Designing a nanobody against an HPr family phosphocarrier protein

Target, an HPr family phosphocarrier protein from Halobellus (possibly one domain of it): MQPEQVASLPSNGGTTDPGGRRFTIASAELASEMATAEGSVVVHHETGLHARPASKFVQTASQFESEIQIRKDGEEANAKSSIAVISLGVGPGEEIQITAEGDDSEAAIERLVELVESDFELDS

Starting nanobody: QVQLVESGGGLVQPGGRLRLSCAASGFTEGITKMQWYRQSPGTERELVAAIDLISGAIDYGDSVKGRFTISRDNAKTTVYLEMNSLKPEDTATYYCSALRGRITYWGRGTQVTVSS

Predicted starting complex, target first:
């Protein structure tokens, strides 16, 4: 991402002040480029987001065209990858955030949150 | 879909002021809350200000209380962040978010840099 250093505001002072801004591309920039809708939900299933719950989650996420990410405690995973989702290590009682970017992003978030809230009892 | 566009960021000297705007468009019926967050590289996003559009309740992060003011334009789905007495510590990307139903929507952010 380009830094927004283009300011028309006068740089006051007449003496030099380089205004040294040393931002690097960070997770905030990546999130800005990829996220347009987000939902949060707690996983109550006794296995957390593993085994059959993880499979159902990934299968459901894969039905949507949107790019979908799942996040726990600052760690992100592609919601359409079983290995990535399981590797997050989501246990019972833990909260996750689901972000989606795309034309069907609202539907994706609603469906995935509903799936998790139902303790993965909804079939695709 | 709801789209959020932030504007008003820029470079400003310490002690200065800026006014950020966040315009919501698309299917905005049912938005109940709008918020400003900020994030610096290597840190987590932190709440700056929030306004409940139904009750009018306003909340501020501790680090900006007394210096920043959130407001809204009732004729449009737009919220503002008036930032006064800016400090180098306020340097961050500022993001607007909106809650509609169970979904939070995020803007792409606008950069604010406070540097002498």
């Amino acid at each position: 991402m380009q830094p927004e250093q283009v300011a028309s505001l006068p740089s006051n002072g007449g003496t030099t002040d380089p205004g040294g801004r040393r931002f690097t591309i960070a997770s905030a920039e990546l999130a800005s480029e990829m996220a347009t809708a987000e939902g949060s939900v707690v996983v109550h299933h006794e296995t957390g987001l593993h085994a059959r719950p993880a499979s159902k989650f990934v299968q459901t996420a894969s039905q949507f065209e949107s790019e979908i990410q799942i996040r726990k405690d600052g760690e992100e995973a592609n919601a359409k990858s079983s290995i990535a989702v399981i590797s997050l290590g989501v246990g019972p009682g833990e909260e996750i955030q689901i972000t989606a970017e795309g034309d069907d992003s609202e539907a994706a978030i609603e469906r995935l949150v509903e799936l998790v809230e139902s303790d993965f009892e909804l079939d695709s | 879909q709801v789209q959020l566009v932030e504007s008003g960021g820029g470079l400003v000297q310490p002690g200065g002021r800026l006014r950020l705007s966040c315009a919501a468009s698309g299917f905005t019926e049912g938005i109940t809350k709008m918020q400003w967050y900020r994030q610096s590289p290597g840190t987590e996003r932190e709440l700056v200000a929030a306004i409940d559009l139904i009750s009018g309740a306003i909340d501020y992060g501790d680090s900006v209380k007394g210096r920043f003011t959130i407001s809204r334009d009732n004729a449009k789905t737009t919220v503002y962040l008036e930032m006064n007495s800016l400090k180098p510590e306020d340097t961050a990307t500022y993001y607007c978010s909106a809650l509609r139903g169970r979904i939070t929507y995020w803007g792409r952010g606008t950069q604010v840099t406070v540097s002498s």

The site on the target is acidic. It combines a strand (Thr36 to Gly39), the residues leading into it, and a helix bearing Glu106, Ile109, Glu110, Val113 and Glu117. The starting nanobody meets it mainly through CDR3. Numbering is sequential along each chain and follows no antibody scheme.

All structures here, and every gain, loss or lack of change, are computational estimates rather than measurements. Each variant is made from, and compared with, the best design so far, called the parent.

1. What happens on changing the binder's Ile103 to Lys, where the isoleucine rests against the target's Ala37, Glu106, Ile109 and Glu110? Predicted binding is greatly reduced, and no reliable pose emerges. Despite the acids nearby, this spot between strand and helix probably needs a compact nonpolar side chain.

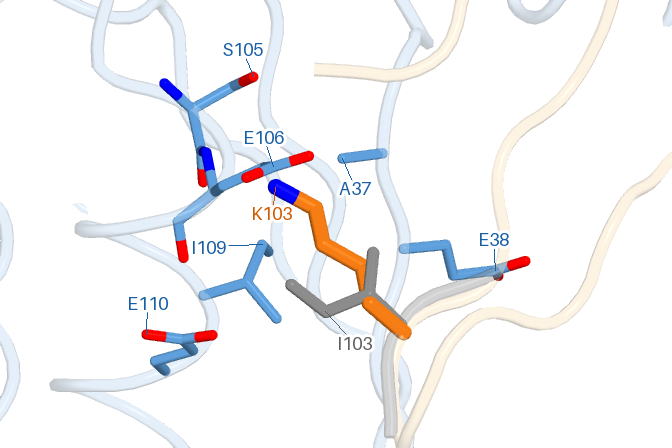
Ile103 to Lys is laid onto the parent's pose near target Ala37, Glu106, Ile109 and Glu110, with the old side chain gray, the new one orange and target residues blue. Throughout, dashed lines are the polar contacts of just the one model drawn; some don't hold up in repeat predictions, and the text doesn't count them.

2. The binder's Thr104 makes a backbone-to-backbone hydrogen bond with target Glu38, so what does Thr104 to Pro do? The variant ranks far worse and cannot be placed with confidence. Proline lacks an amide hydrogen and restricts the backbone, which likely spoils pairing with the target's strand.

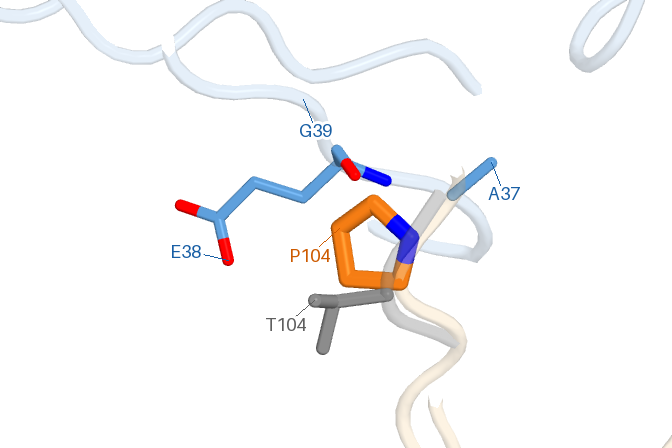
Thr104 to Pro is laid onto the parent's pose beside target Ala37, Glu38 and Gly39.

3. How do Arg100 to Phe, Arg102 to Asp and Tyr105 to Val fare together in CDR3? The arginines form salt bridges with target Glu106 and Glu117 respectively, while the tyrosine touches target Ala37 and hydrogen-bonds to Glu106. The combination is predicted to impair binding severely, leaving the pose uncertain. Removing positive charge and adding an acid plausibly suits this surface poorly, though no single replacement can be blamed.

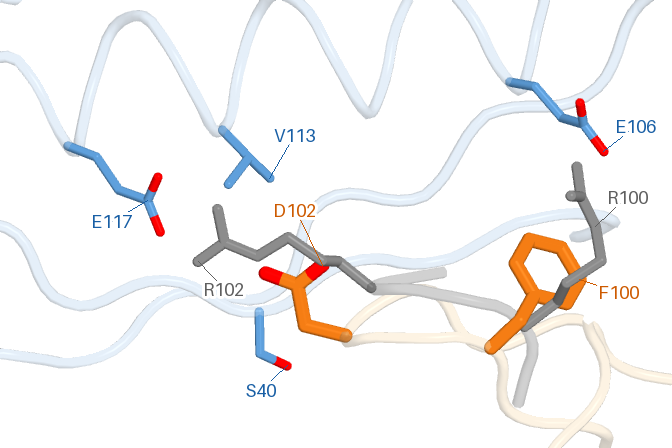
Arg100 to Phe and Arg102 to Asp are laid onto the parent's pose near target Glu106, Val113 and Glu117.

4. What about Gly101 to Arg, at a CDR3 position with no steady contact with the target? Predicted binding is much reduced, with no dependable pose. No lost contact explains this, but the loop, with its present neighbors, may rely on glycine's flexibility.

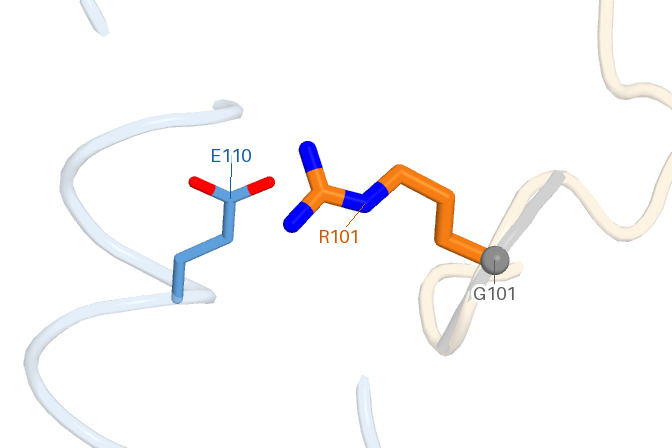
Gly101 to Arg is laid onto the parent's pose near target Glu110.

5. What follows from Ile103 to Arg, at the binder position lying against target Ala37, Ile109 and the flanking glutamates? This variant ranks far worse, and its placement is unresolved. As with lysine, a long charged side chain seems a poor substitute for nonpolar packing.

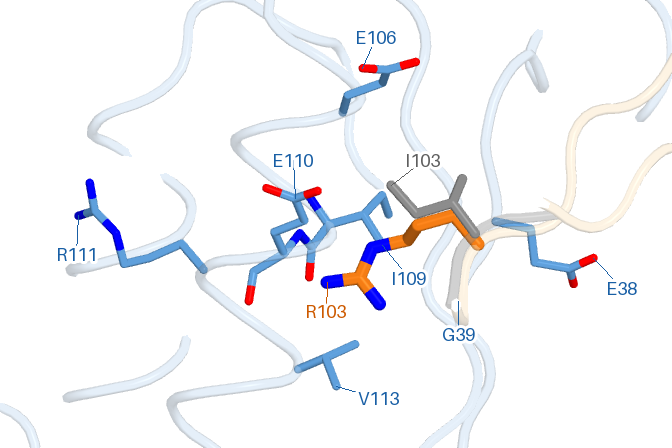
Ile103 to Arg is laid onto the parent's pose among target Glu106, Ile109, Glu110 and Val113.

6. In CDR1, Thr28 has no lasting contact with the target, so how does Thr28 to Arg fare? Predicted binding is improved, and this variant becomes the parent. Arg28 makes no steady contact either, but the pose shifts. The binder's Val2 now forms a backbone hydrogen bond with target Ala35, and its Leu4 and Tyr105 settle against that same alanine, while its Gln1 loses a hydrogen bond to target Ser105. General attraction to the acidic surface may contribute, although the contacts do not show why the pose moves.

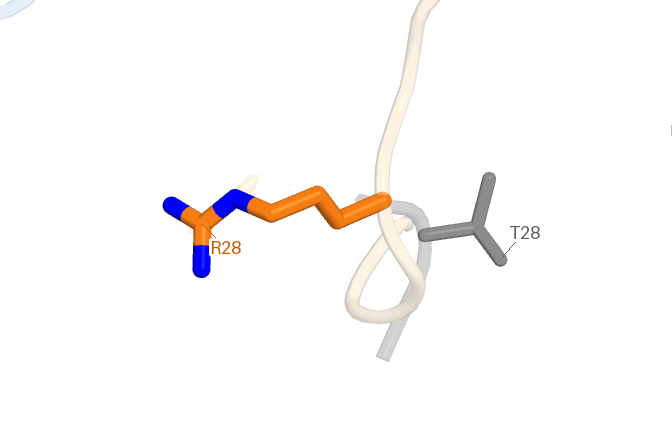
Thr28 to Arg is shown with no target residue close enough to draw.

7. What is the joint effect of Arg102 to Lys, Ile103 to Thr and Thr104 to Asn? In the parent these binder residues supply, in order, the salt bridge to target Glu117, packing against Ala37, Glu106 and Ile109, and the backbone bond to Glu38. The variant ranks far worse and yields no trustworthy pose. Lysine's shorter reach or threonine's smaller nonpolar surface could matter, but the three effects cannot be separated.

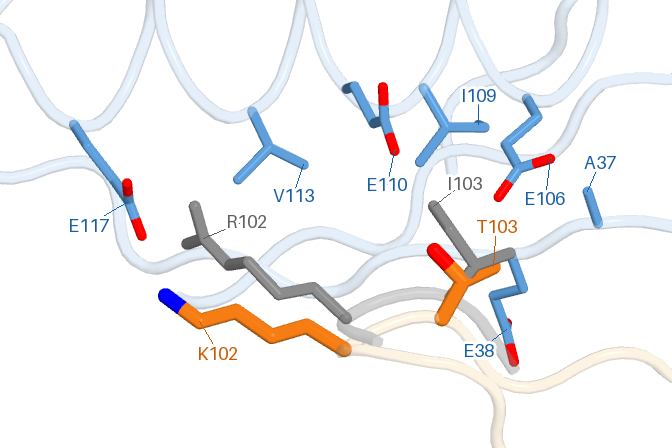
Arg102 to Lys and Ile103 to Thr are laid onto the parent's pose near target Ala37, Ile109 and Glu117.

8. What does Arg102 to Tyr do on its own, at the binder's salt bridge with target Glu117? It is predicted to impair binding greatly, and no pose can be assigned confidently. Neutral tyrosine cannot form that salt bridge, which suggests that the charge pair helps anchor the loop.

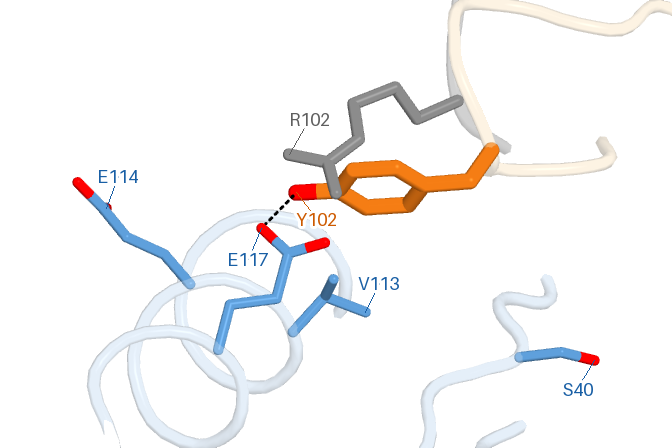
Arg102 to Tyr is shown with target Ser40, Val113, Glu114 and Glu117.

9. The binder's Tyr105 lies against target Ala35 and Ala37 and hydrogen-bonds to Glu106, so what comes of Tyr105 to Phe? Predicted binding is greatly improved, and the replacement joins Arg28 in the parent. The hydrogen bond is gone, but the ring keeps both alanine contacts and presses against Glu106. The ring is probably the useful part, and the hydroxyl may have cost more to remove from water than its bond repaid.

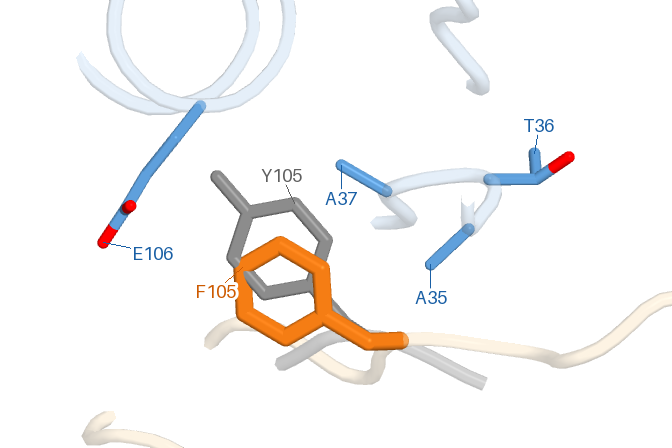
Tyr105 to Phe is shown with target Ala35, Thr36, Ala37 and Glu106.

10. How does the binder respond to Ile103 to Ser, Thr104 to Ser and Phe105 to Leu? The isoleucine touches target Ala37, Ile109 and Glu110, the threonine pairs with the Glu38 backbone, and the phenylalanine covers Ala35, Ala37 and Glu106. The result ranks far worse. In a shifted pose, Ser104 keeps the backbone bond, but Ser103 only grazes the target, and the binder's Leu105, Val2 and Leu4 are out of contact with Ala35. New contacts, including a salt bridge from binder Arg45 to target Glu38, apparently cannot make up for the lost packing.

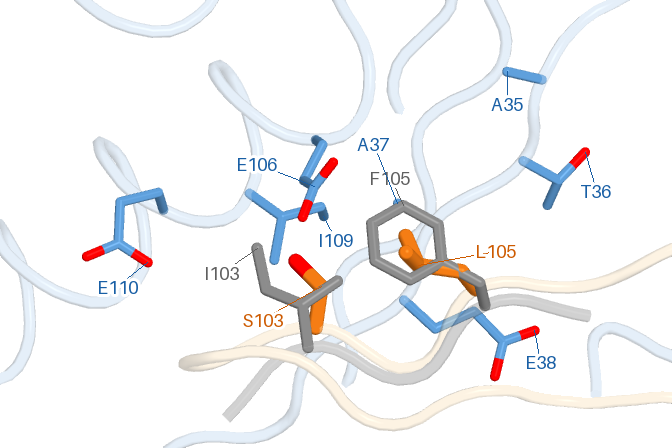
Ile103 to Ser and Phe105 to Leu are shown with target Ala35, Ala37, Glu106, Ile109 and Glu110.

11. What happens with Leu99 to Gly, where the CDR3 leucine has no consistent target contact? Predicted binding is reduced. Gly99 makes no steady contact either, yet binder Ile103 loses target Ala37 and binder Phe105 loses Ala35, even as the binder's Val2 and Arg28 gain contacts with target Glu106. The effect seems indirect, perhaps through the shape of this version of the loop.

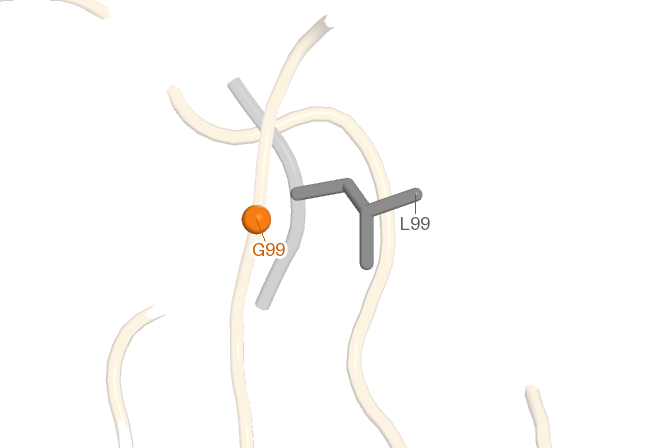
Leu99 to Gly is shown with no target residue near enough to draw.

12. What does Phe105 to Leu do alone, replacing the binder's ring over target Ala35, Ala37 and Glu106? The variant ranks far worse. Leucine still reaches Ala37 and Glu106 but misses Ala35. As the pose shifts, the binder's Val2 and Leu4 also leave Ala35 and its Ile103 leaves Ala37, although its Thr104 and Trp106 gain packing along the strand. Nonpolar character alone appears insufficient, and a broad, flat ring probably spans this patch better.

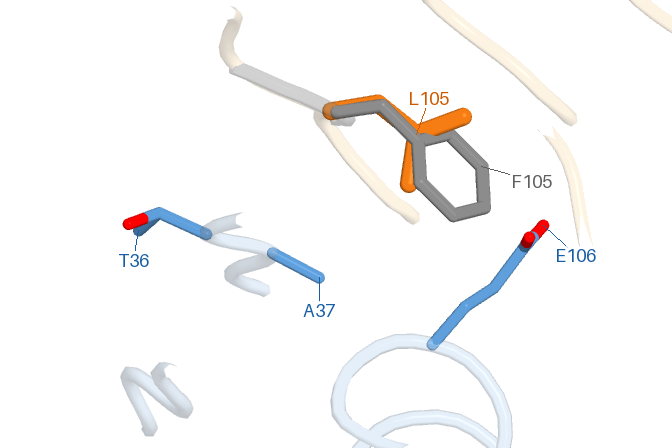
Phe105 to Leu is shown near target Thr36, Ala37 and Glu106, with the parent laid onto the new pose.

13. How does Ile103 to Trp fare, where the binder's isoleucine meets target Ala37, Ile109 and Glu110? Predicted binding is sharply reduced, and the complex has no convincing arrangement. Tryptophan is largely nonpolar, but is likely too bulky for the space between strand and helix.

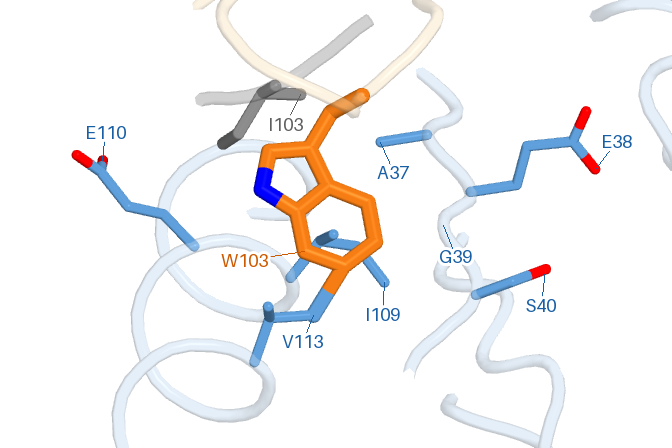
Ile103 to Trp is shown with target Ala37, Ile109, Glu110 and Val113.

14. The binder's Arg100 forms a salt bridge with target Glu106, so what results from Arg100 to Asn? The replacement is predicted to impair binding. Asparagine hydrogen-bonds to Glu106, and in the shifted pose the binder's Val2 and Arg28 touch that glutamate, with Arg28 also forming a salt bridge to target Glu110. These contacts seem not to replace a positive charge at position 100.

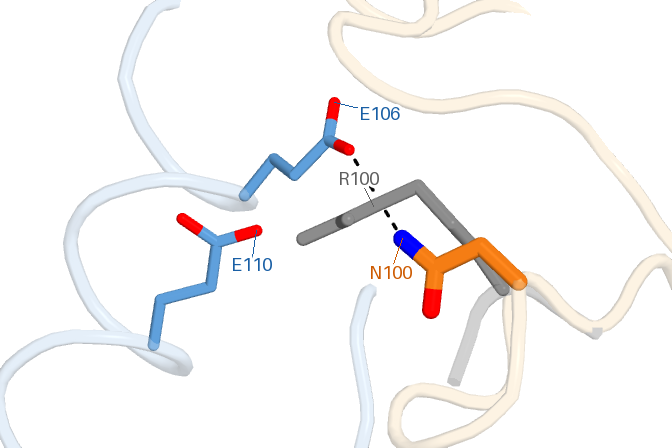
Arg100 to Asn is shown near target Glu106 and Glu110, with the parent laid onto the new pose.

15. What about Ile103 to Tyr, at the binder's contact with target Ala37, Ile109 and Glu110? It ranks far worse, without a credible pose. Lysine, arginine, tryptophan and tyrosine all extend farther than isoleucine and carry a polar group, so a snug nonpolar space would account for all four results.

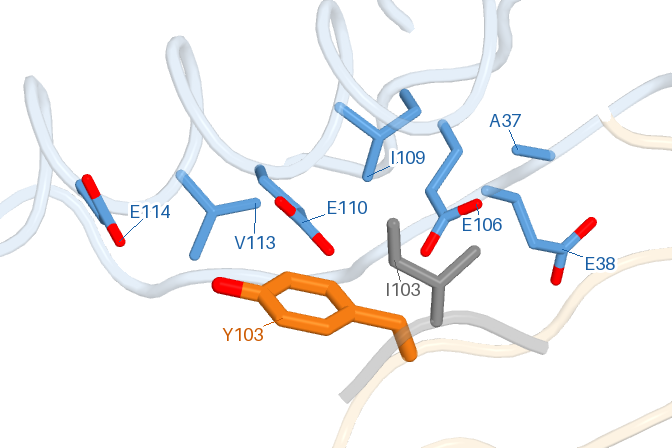
Ile103 to Tyr is shown with target Ala37, Glu106, Ile109, Glu110 and Val113.

16. What comes of combining Ile54 to Gly in CDR2 with Leu99 to Gly and Gly101 to Arg in CDR3, where none of the old residues steadily touches the target? Predicted binding is improved, and all three replacements are kept. Arg101 forms a salt bridge with target Glu117, while neither new glycine makes a lasting contact. The binder's Val2 gains packing against target Ala35 and its Arg28 engages Glu106, though its Ile103 loses Glu110. Both CDR3 replacements rank worse when tried singly, Arg101 in an earlier parent. Glycine at 99 may give the loop the freedom to place Arg101, but no variant separates this from the effect of Gly54 or of the changed parent.

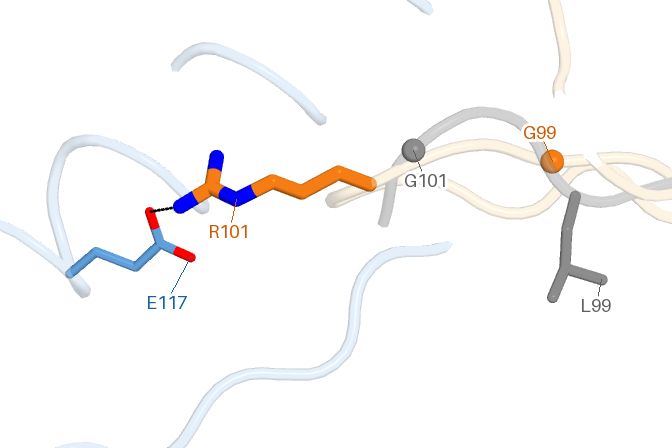
Gly101 to Arg and Leu99 to Gly are shown with target Glu117.

The best design overall is variant 16, which ranks far better than the start and has a confidently predicted interface. It carries Thr28 to Arg, Ile54 to Gly, Leu99 to Gly, Gly101 to Arg and Tyr105 to Phe.

Its sequence: QVQLVESGGGLVQPGGRLRLSCAASGFREGITKMQWYRQSPGTERELVAAIDLGSGAIDYGDSVKGRFTISRDNAKTTVYLEMNSLKPEDTATYYCSAGRRRITFWGRGTQVTVSS

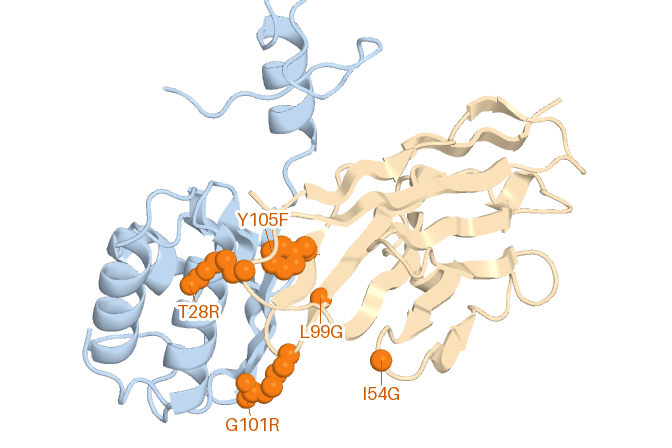
The whole final complex is shown with the target pale blue, the binder pale orange and the side chains that differ from the start as orange spheres.

For this target, the predictions favor a CDR3 with a closely fitted nonpolar center. That means a compact, branched isoleucine at 103 against target Ala37 and Ile109, and a phenylalanine ring at 105 across target Ala35 and Ala37. Backbone hydrogen bonds run alongside, from the binder's Thr104, Trp106 and Val2 to the target's Glu38, Thr36 and Ala35 respectively.

Around that center, they favor arginines that reach the acidic helix: binder Arg100 toward target Glu106 and Glu110, and Arg102 toward Glu117, with Arg28 close by in CDR1. Arg101 also reaches Glu117, but is favored only in the variant that includes Gly54 and Gly99.

They disfavor charged or bulky aromatic residues at 103, proline at 104, leucine or a ring hydroxyl at 105, and loss of the positive charge at 100 or 102. Even on so acidic a site, the predicted value of an added positive charge depends on its position and on the loop around it.